Student: The target is the ferric uptake regulation protein from Blochmannia.

Target sequence: MNTNIQKILTQIKKLCEQRCVRLTPQRLAVLRLMSQYNGAISAYDLLHLLRQSSLPHAKPSTIYRALNFLLAQGFIHRIESTNSFMLCRYFFELSHNFAFFICKSCKQVTEQTTKGIEEILQNTAKITGFTMFNNVIEAHGLCPKCITLELRPHFKP

Starting minibinder: PSPAILNRAMYLFLDIFPERARAREARARAAGREPRDDDDDEEEEEEDNAAFMRFLRRFLRRQ

In silico complex, binder last:
Amino acid sequence: MNTNIQKILTQIKKLCEQRCVRLTPQRLAVLRLMSQYNGAISAYDLLHLLRQSSLPHAKPSTIYRALNFLLAQGFIHRIESTNSFMLCRYFFELSHNFAFFICKSCKQVTEQTTKGIEEILQNTAKITGFTMFNNVIEAHGLCPKCITLELRPHFKP
Amino acid sequence: PSPAILNRAMYLFLDIFPERARAREARARAAGREPRDDDDDEEEEEEDNAAFMRFLRRFLRRQ
Repeated sequence: MNTNIQKILTQIKKLCEQRCVRLTPQRLAVLRLMSQYNGAISAYDLLHLLRQSSLPHAKPSTIYRALNFLLAQGFIHRIESTNSFMLCRYFFELSHNFAFFICKSCKQVTEQTTKGIEEILQNTAKITGFTMFNNVIEAHGLCPKCITLELRPHFKP
Repeated sequence: PSPAILNRAMYLFLDIFPERARAREARARAAGREPRDDDDDEEEEEEDNAAFMRFLRRFLRRQ
């Protein structure tokens, strides 16, 4: 188990205590699965992983009840373009300037904090008279690994 | 229904679920009970699954 992930789980447990919300065994089980998964995962796939591990009788309600809690606490993100969710690596930050870089080949999602994008969006909304409450930025492309593999079209091990 | 359709429905149902949770809390407070922050209530789970199945049926009709 990655030491970074253990630190994140410990911080989340502390936050739940401070906020007076309960990190129940089911909520923790879902969170643990997401922490072990590098990238975004769908609710459907998460249900199947949960049934194979700690909750063999889990129902769809088990998943969206847990996901709703994790979303409300800011511990996970929704990825609109892929109908999926991922662990928030920066849940302790007050900033809402996150962008998701989605690889079209391997589907890996990277969460990046961005600087200045929120200001640009706020200014644009102001000029057009749009009242912006929040934003989500999803960018599609190729990750460094996949772009390298695409440059090797005829090599097959 | 296909796994992709089921996943899409589950994803979209999460836009509705917070309203259901708030309504449950409001009914508890009106009855003089403290809202439960607990996910092992069998009756609540059955209610949520029934709500999802109704949502899914409507979703499938529009496909």

Every structure and binding outcome here comes from prediction rather than experiment.

What does Phe17Tyr do? In the binder's first helix, Phe17 rests against the target's Tyr64, Arg65 and Asn68.

Tutor: It is predicted to be advantageous and becomes the working design. Tyr17 keeps the same neighbors. Its hydroxyl may suit their polar groups, though no new hydrogen bond appears to explain the gain.

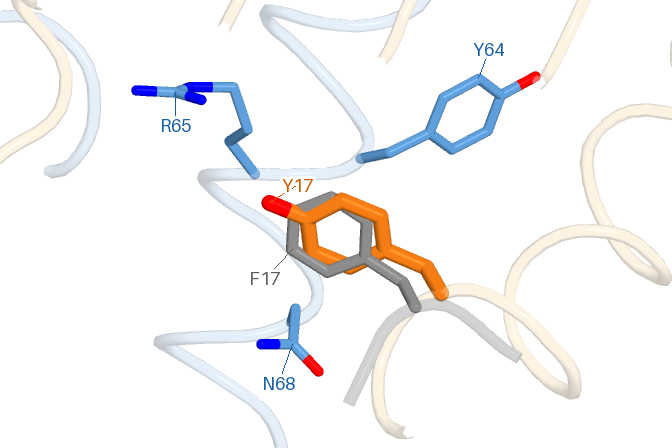
Phe17Tyr beside Tyr64, Arg65 and Asn68, with the old side chain gray, the new one orange and target residues blue. The close-ups each come from a single predicted structure, whose polar contacts are dashed; some don't hold up in repeat predictions, and the text doesn't count them.

Student: On the same helix, Leu14 touches the target's Tyr64, Leu67 and Phe85. What about Leu14Trp?

Tutor: The model makes this variant less likely to bind. Tryptophan also reaches the target's Asn68, Leu71 and Arg78, but binder residues Asn7 and Arg8 lose hydrogen bonds to target Asn83. The bulky ring probably nudges the helix out of place.

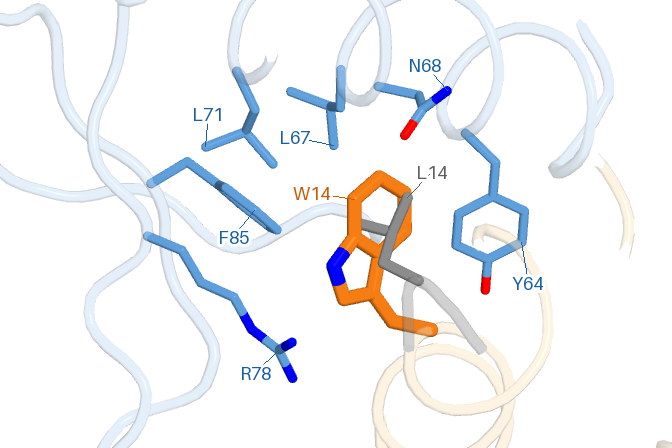
Leu14Trp with target Tyr64, Leu67, Asn68, Leu71, Arg78 and Phe85.

Student: And Ile5Gln/Asp38Pro? Ile5 has no lasting contact with the target, while Asp38, in the binder's loop, forms a salt bridge with target Arg22.

Tutor: The pair is predicted to bind better, and both mutations enter the working design. Gln5 stays clear of the target, and the Pro38 backbone hydrogen-bonds to target Arg65. The loop's Asp37 and Asp40 gain salt bridges to Arg22, and Asp39 gains one to Arg65. Proline may hold these acids in position, but this variant cannot separate the mutations.

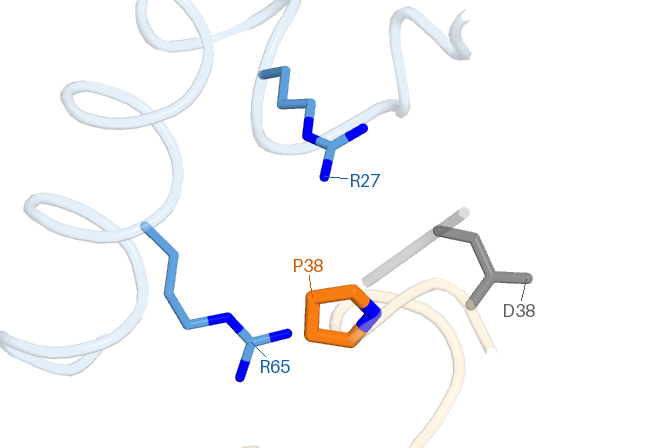
Asp38Pro near target Arg27 and Arg65, with the old binder laid onto the new pose.

Student: The binder's Asp37 now pairs with the target's Arg22 and Arg27. How does Asp37Ala fare?

Tutor: It is predicted to be severely damaging. Alanine only grazes Arg22, and the loop also loses the Asp39 and Asp40 salt bridges it had just gained. That suggests Asp37 anchors the whole acidic stretch against the target's arginines.

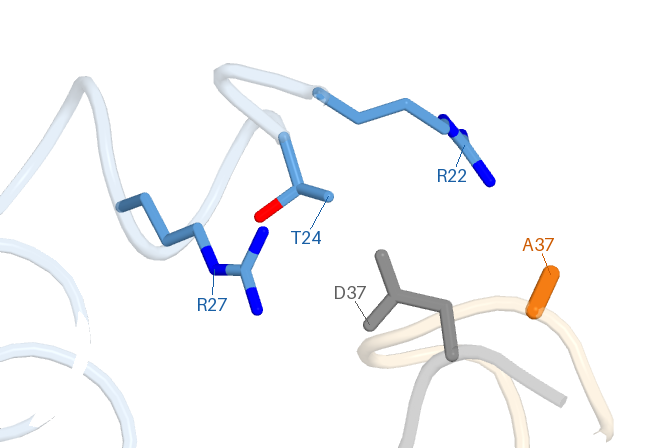
Asp37Ala with target Arg22, Thr24 and Arg27.

Student: What about Tyr11Ala/Asp15Tyr in the first helix? Tyr11 lies against the target's Arg78, Glu80, Asn83 and Phe85, hydrogen-bonding to Arg78, and Asp15 makes a salt bridge with that arginine.

Tutor: Predicted binding is worse. Ala11 keeps a backbone hydrogen bond to Arg78 and touches Asn83, while Tyr15 hydrogen-bonds to Arg78 and Glu80. The new ring apparently cannot replace the lost packing and charge pairing, though either mutation could be responsible.

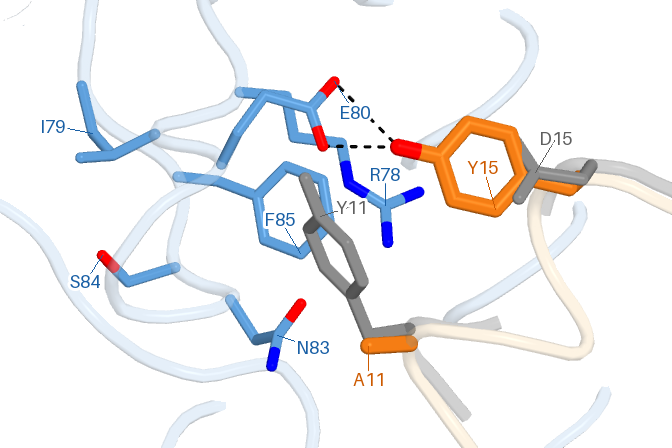
Tyr11Ala/Asp15Tyr with target Arg78, Ile79, Glu80, Asn83, Ser84 and Phe85.

Student: Arg8, also in that helix, touches and hydrogen-bonds to the target's Asn83. What happens with Arg8Glu?

Tutor: The charge reversal is predicted to be tolerated, with little change, and the working design stays as it is. Glutamate hardly reaches Asn83, so that hydrogen bond seems dispensable.

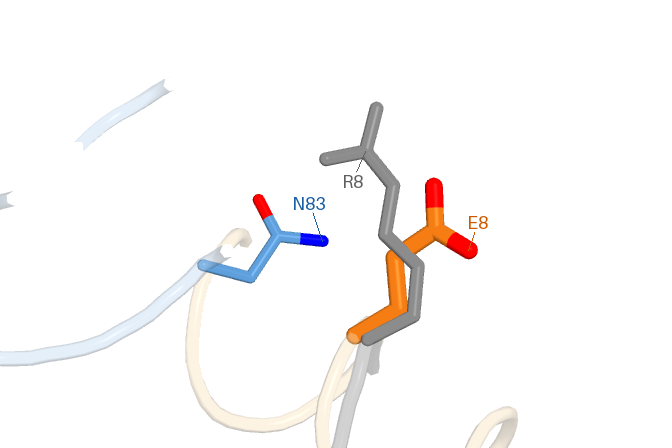
Arg8Glu beside target Asn83.

Student: And Arg8Tyr, replacing that same partner of Asn83 with a ring?

Tutor: By the model, it is about as likely to bind, and it is not carried forward. Tyrosine leans on Asn83 without a hydrogen bond, a contact that appears to add little.

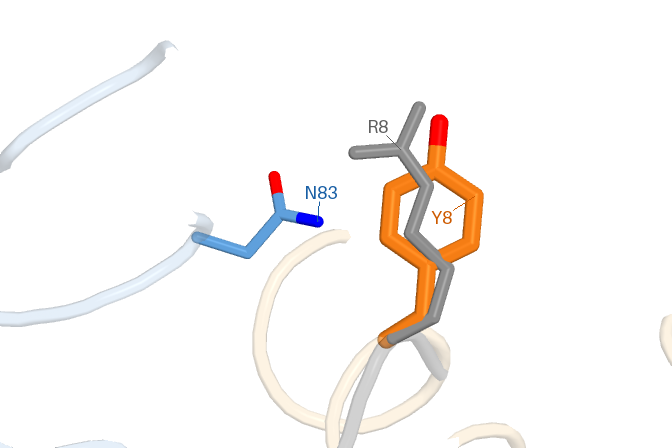
Arg8Tyr beside target Asn83.

Student: What does Asp15Ala/Tyr17Phe do? Asp15 pairs with the target's Arg78, and Tyr17 sits against its Tyr64, Arg65 and Asn68.

Tutor: This variant is predicted to bind far worse. Ala15 scarcely meets Arg78, while Phe17 keeps the tyrosine's neighbors. The binder's Asn7 also loses hydrogen bonds to the target backbone at Ala43, Tyr44 and Asn83. Losing the salt bridge or the hydroxyl could be the cause, or both.

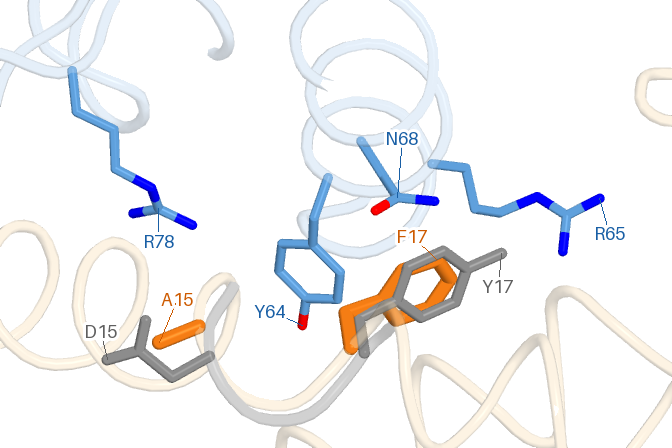
Asp15Ala/Tyr17Phe with target Tyr64, Arg65, Asn68 and Arg78.

Student: How about Asp15Pro alone, again replacing the salt bridge partner of Arg78?

Tutor: The model finds it much less likely to bind. Proline makes almost no contact with Arg78, and the binder's Tyr11 loses its backbone hydrogen bond to that residue. Proline both removes the charge and tends to distort a helix, so the salt bridge may be only part of the explanation.

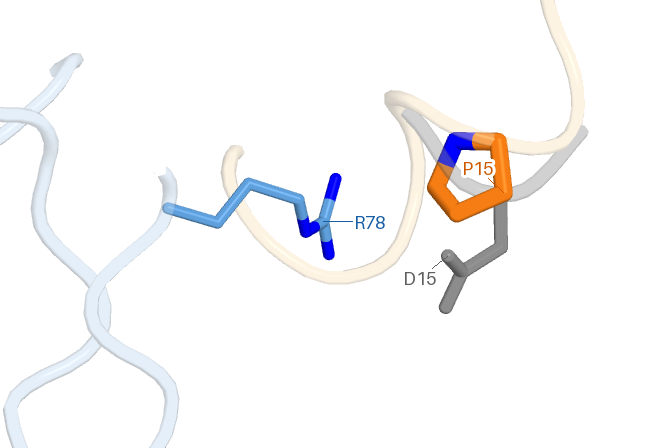
Asp15Pro beside target Arg78.

Student: And Tyr17Phe by itself, where the tyrosine meets the target's Tyr64, Arg65 and Asn68?

Tutor: It is predicted to be highly damaging. The ring's neighbors are unchanged, but Arg65 loses its salt bridge with binder Asp39 and its contact with binder Asp48. Perhaps the hydroxyl helps position Arg65. Since this mutation is so costly alone, the earlier pair says little about Asp15Ala.

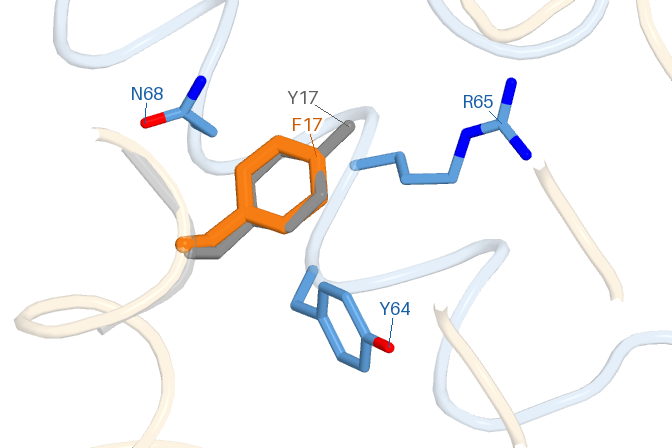
Tyr17Phe with target Tyr64, Arg65 and Asn68.

Student: What of Met10Phe/Asp39His? Met10, in the first helix, nestles against the target's Ala43, Pro60 and Ile63. The loop's Asp39 hydrogen-bonds to target Thr24 and pairs with Arg27 and Arg65.

Tutor: Together they are predicted to bind much worse. Phe10 touches Ala43, Tyr44 and Pro60, while His39 only brushes the target's Gln26 and Arg65. Binder residues Pro3 and Asn7 also lose interactions with Tyr44. The missing charge or the stiffer, bulkier side chain at position 10 could each explain it.

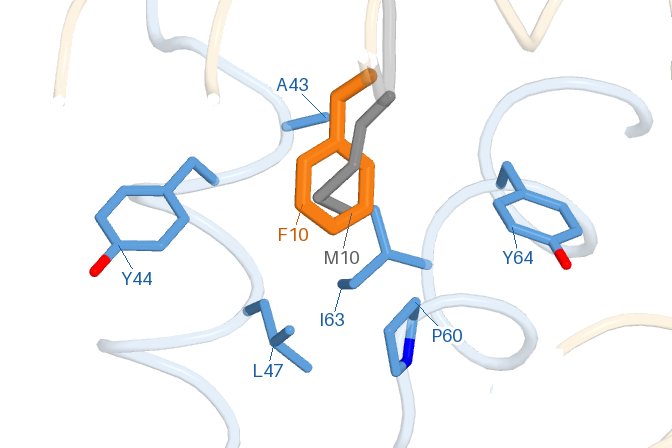
Met10Phe, with target Ala43, Tyr44, Leu47, Pro60, Ile63 and Tyr64.

Student: Back at the binder's Arg8, which hydrogen-bonds to target Asn83, what does Arg8Asn do?

Tutor: It is predicted to be neutral, so Arg8 stays. Asparagine keeps a hydrogen bond to Asn83, yet does about as well as the substitutions without one. This position seems to contribute little.

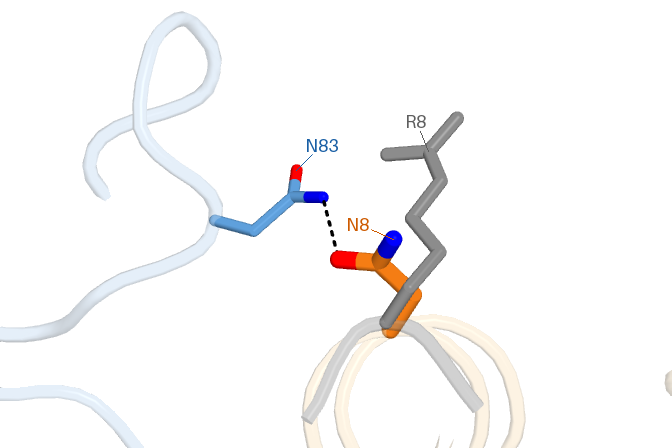
Arg8Asn beside target Asn83.

Student: In the binder's second helix, Asn49 touches the target's Lys59. What about Asn49Gln?

Tutor: Predicted binding is essentially unchanged, and the mutation is not kept. The longer glutamine still touches Lys59 and adds hydrogen bonds to target Ser61. These may gain little over bonding with water.

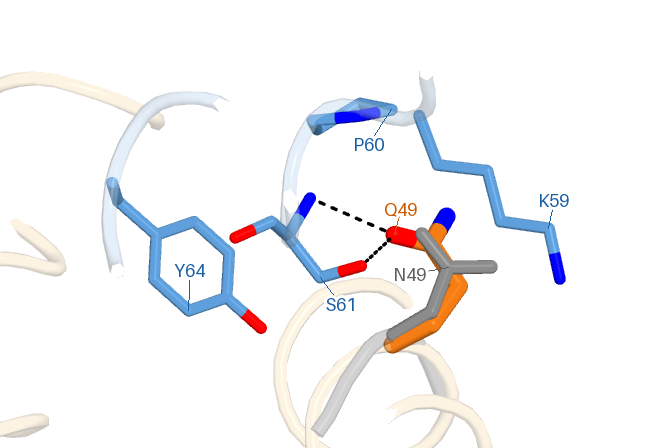
Asn49Gln with target Lys59, Pro60, Ser61 and Tyr64.

Student: And Tyr17Thr, in place of the ring lying against the target's Tyr64, Arg65 and Asn68?

Tutor: It is less likely to bind, by the model. Threonine touches Tyr64 and hydrogen-bonds to Asn68, but no longer reaches Arg65. As phenylalanine also falls short, the site seems to favor a ring and a hydroxyl together.

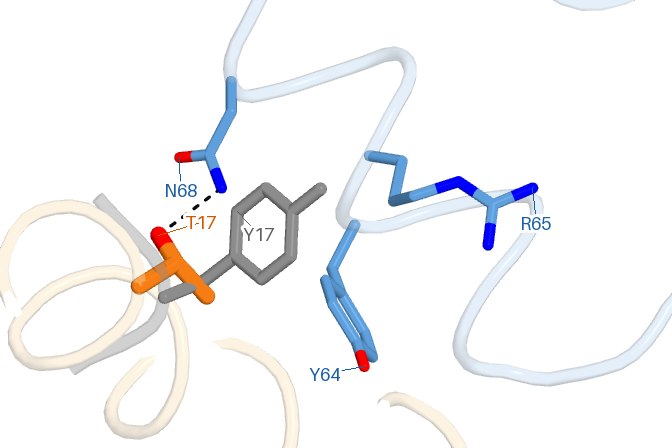
Tyr17Thr with target Tyr64, Arg65 and Asn68.

Student: The loop's Pro38 hydrogen-bonds through its backbone to the target's Arg65. What does Pro38Asp do?

Tutor: The reversion is predicted to be damaging. Aspartate only skims the target's Arg22, Thr24 and Arg65. Binder Asp37 and Asp40 lose their salt bridges to Arg22, and Asp39 loses its bridge to Arg65. With Gln5 still present, this supports a role for proline itself: shaping the loop seems more useful here than another negative charge.

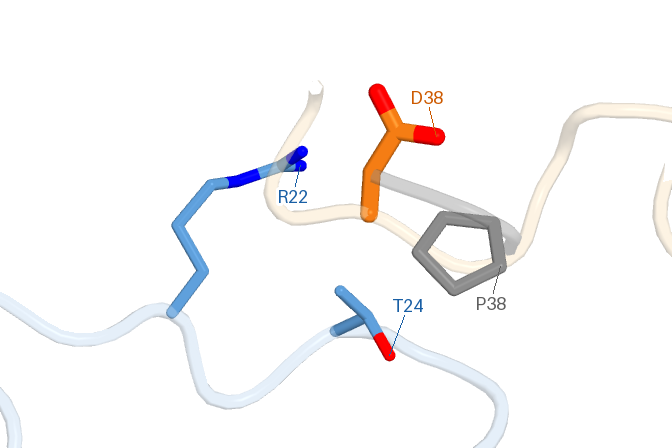
Pro38Asp near target Arg22 and Thr24, with the old binder laid onto the new pose.

Student: Pro18, in the first helix, makes only glancing contact with the target's Asn68. How does Pro18Arg fare?

Tutor: It is predicted to bind better and joins the working design. Arginine hydrogen-bonds to Asn68 and lies against both it and target Leu71, despite sitting near the like charge of target Arg78. The binder's Asn7 trades its hydrogen bonds to the target backbone for one to Ser42. The added reach may help, as may removing a proline from the helix.

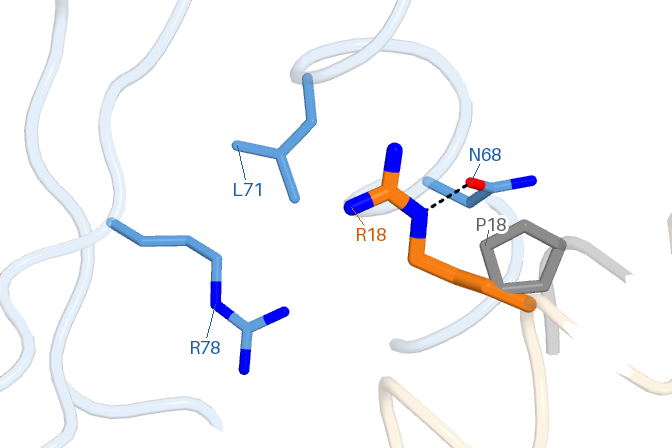
Pro18Arg with target Asn68, Leu71 and Arg78.

Student: Which design comes out best overall?

Tutor: The one carrying Ile5Gln/Phe17Tyr/Pro18Arg/Asp38Pro. It is predicted to bind far better than the starting design, with a confidently modelled interface.

Its sequence: PSPAQLNRAMYLFLDIYRERARAREARARAAGREPRDPDDDEEEEEEDNAAFMRFLRRFLRRQ

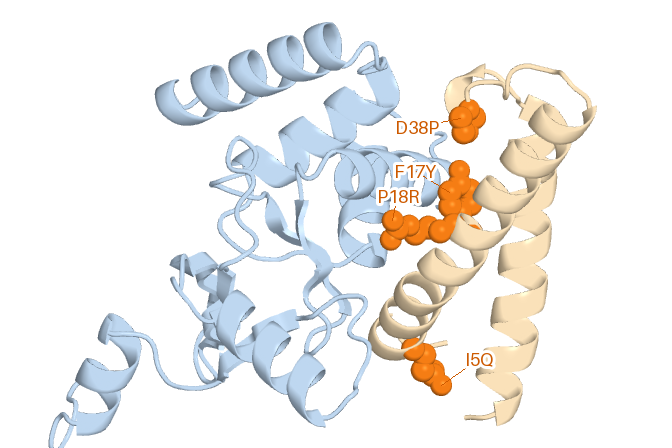
The final complex, with the target pale blue, the binder pale orange and side chains that differ from the start as orange spheres.

Student: So what does this target want from a binder?

Tutor: The predictions favor a helix that lays Met10, Phe13 and Leu14 against the target's Tyr64, with Phe52 joining from the second helix. Along the first helix they favor tyrosine at 17 and arginine over proline at 18, both beside target Asn68. Tyr11 and Asp15 face target Arg78 and look worth keeping, though their separate contributions are unresolved.

They also favor an acidic loop against the target's Arg22, Arg27 and Arg65. Asp37 has the clearest support, with Asp39 and Asp40 alongside and Pro38 probably setting their shape.

Binder position 8 accepts varied side chains, and 49 accepts either amide. The predictions argue against tryptophan at 14, proline at 15, phenylalanine or threonine at 17, and removing the charge at 37. Extra contacts alone do not reliably improve predicted binding.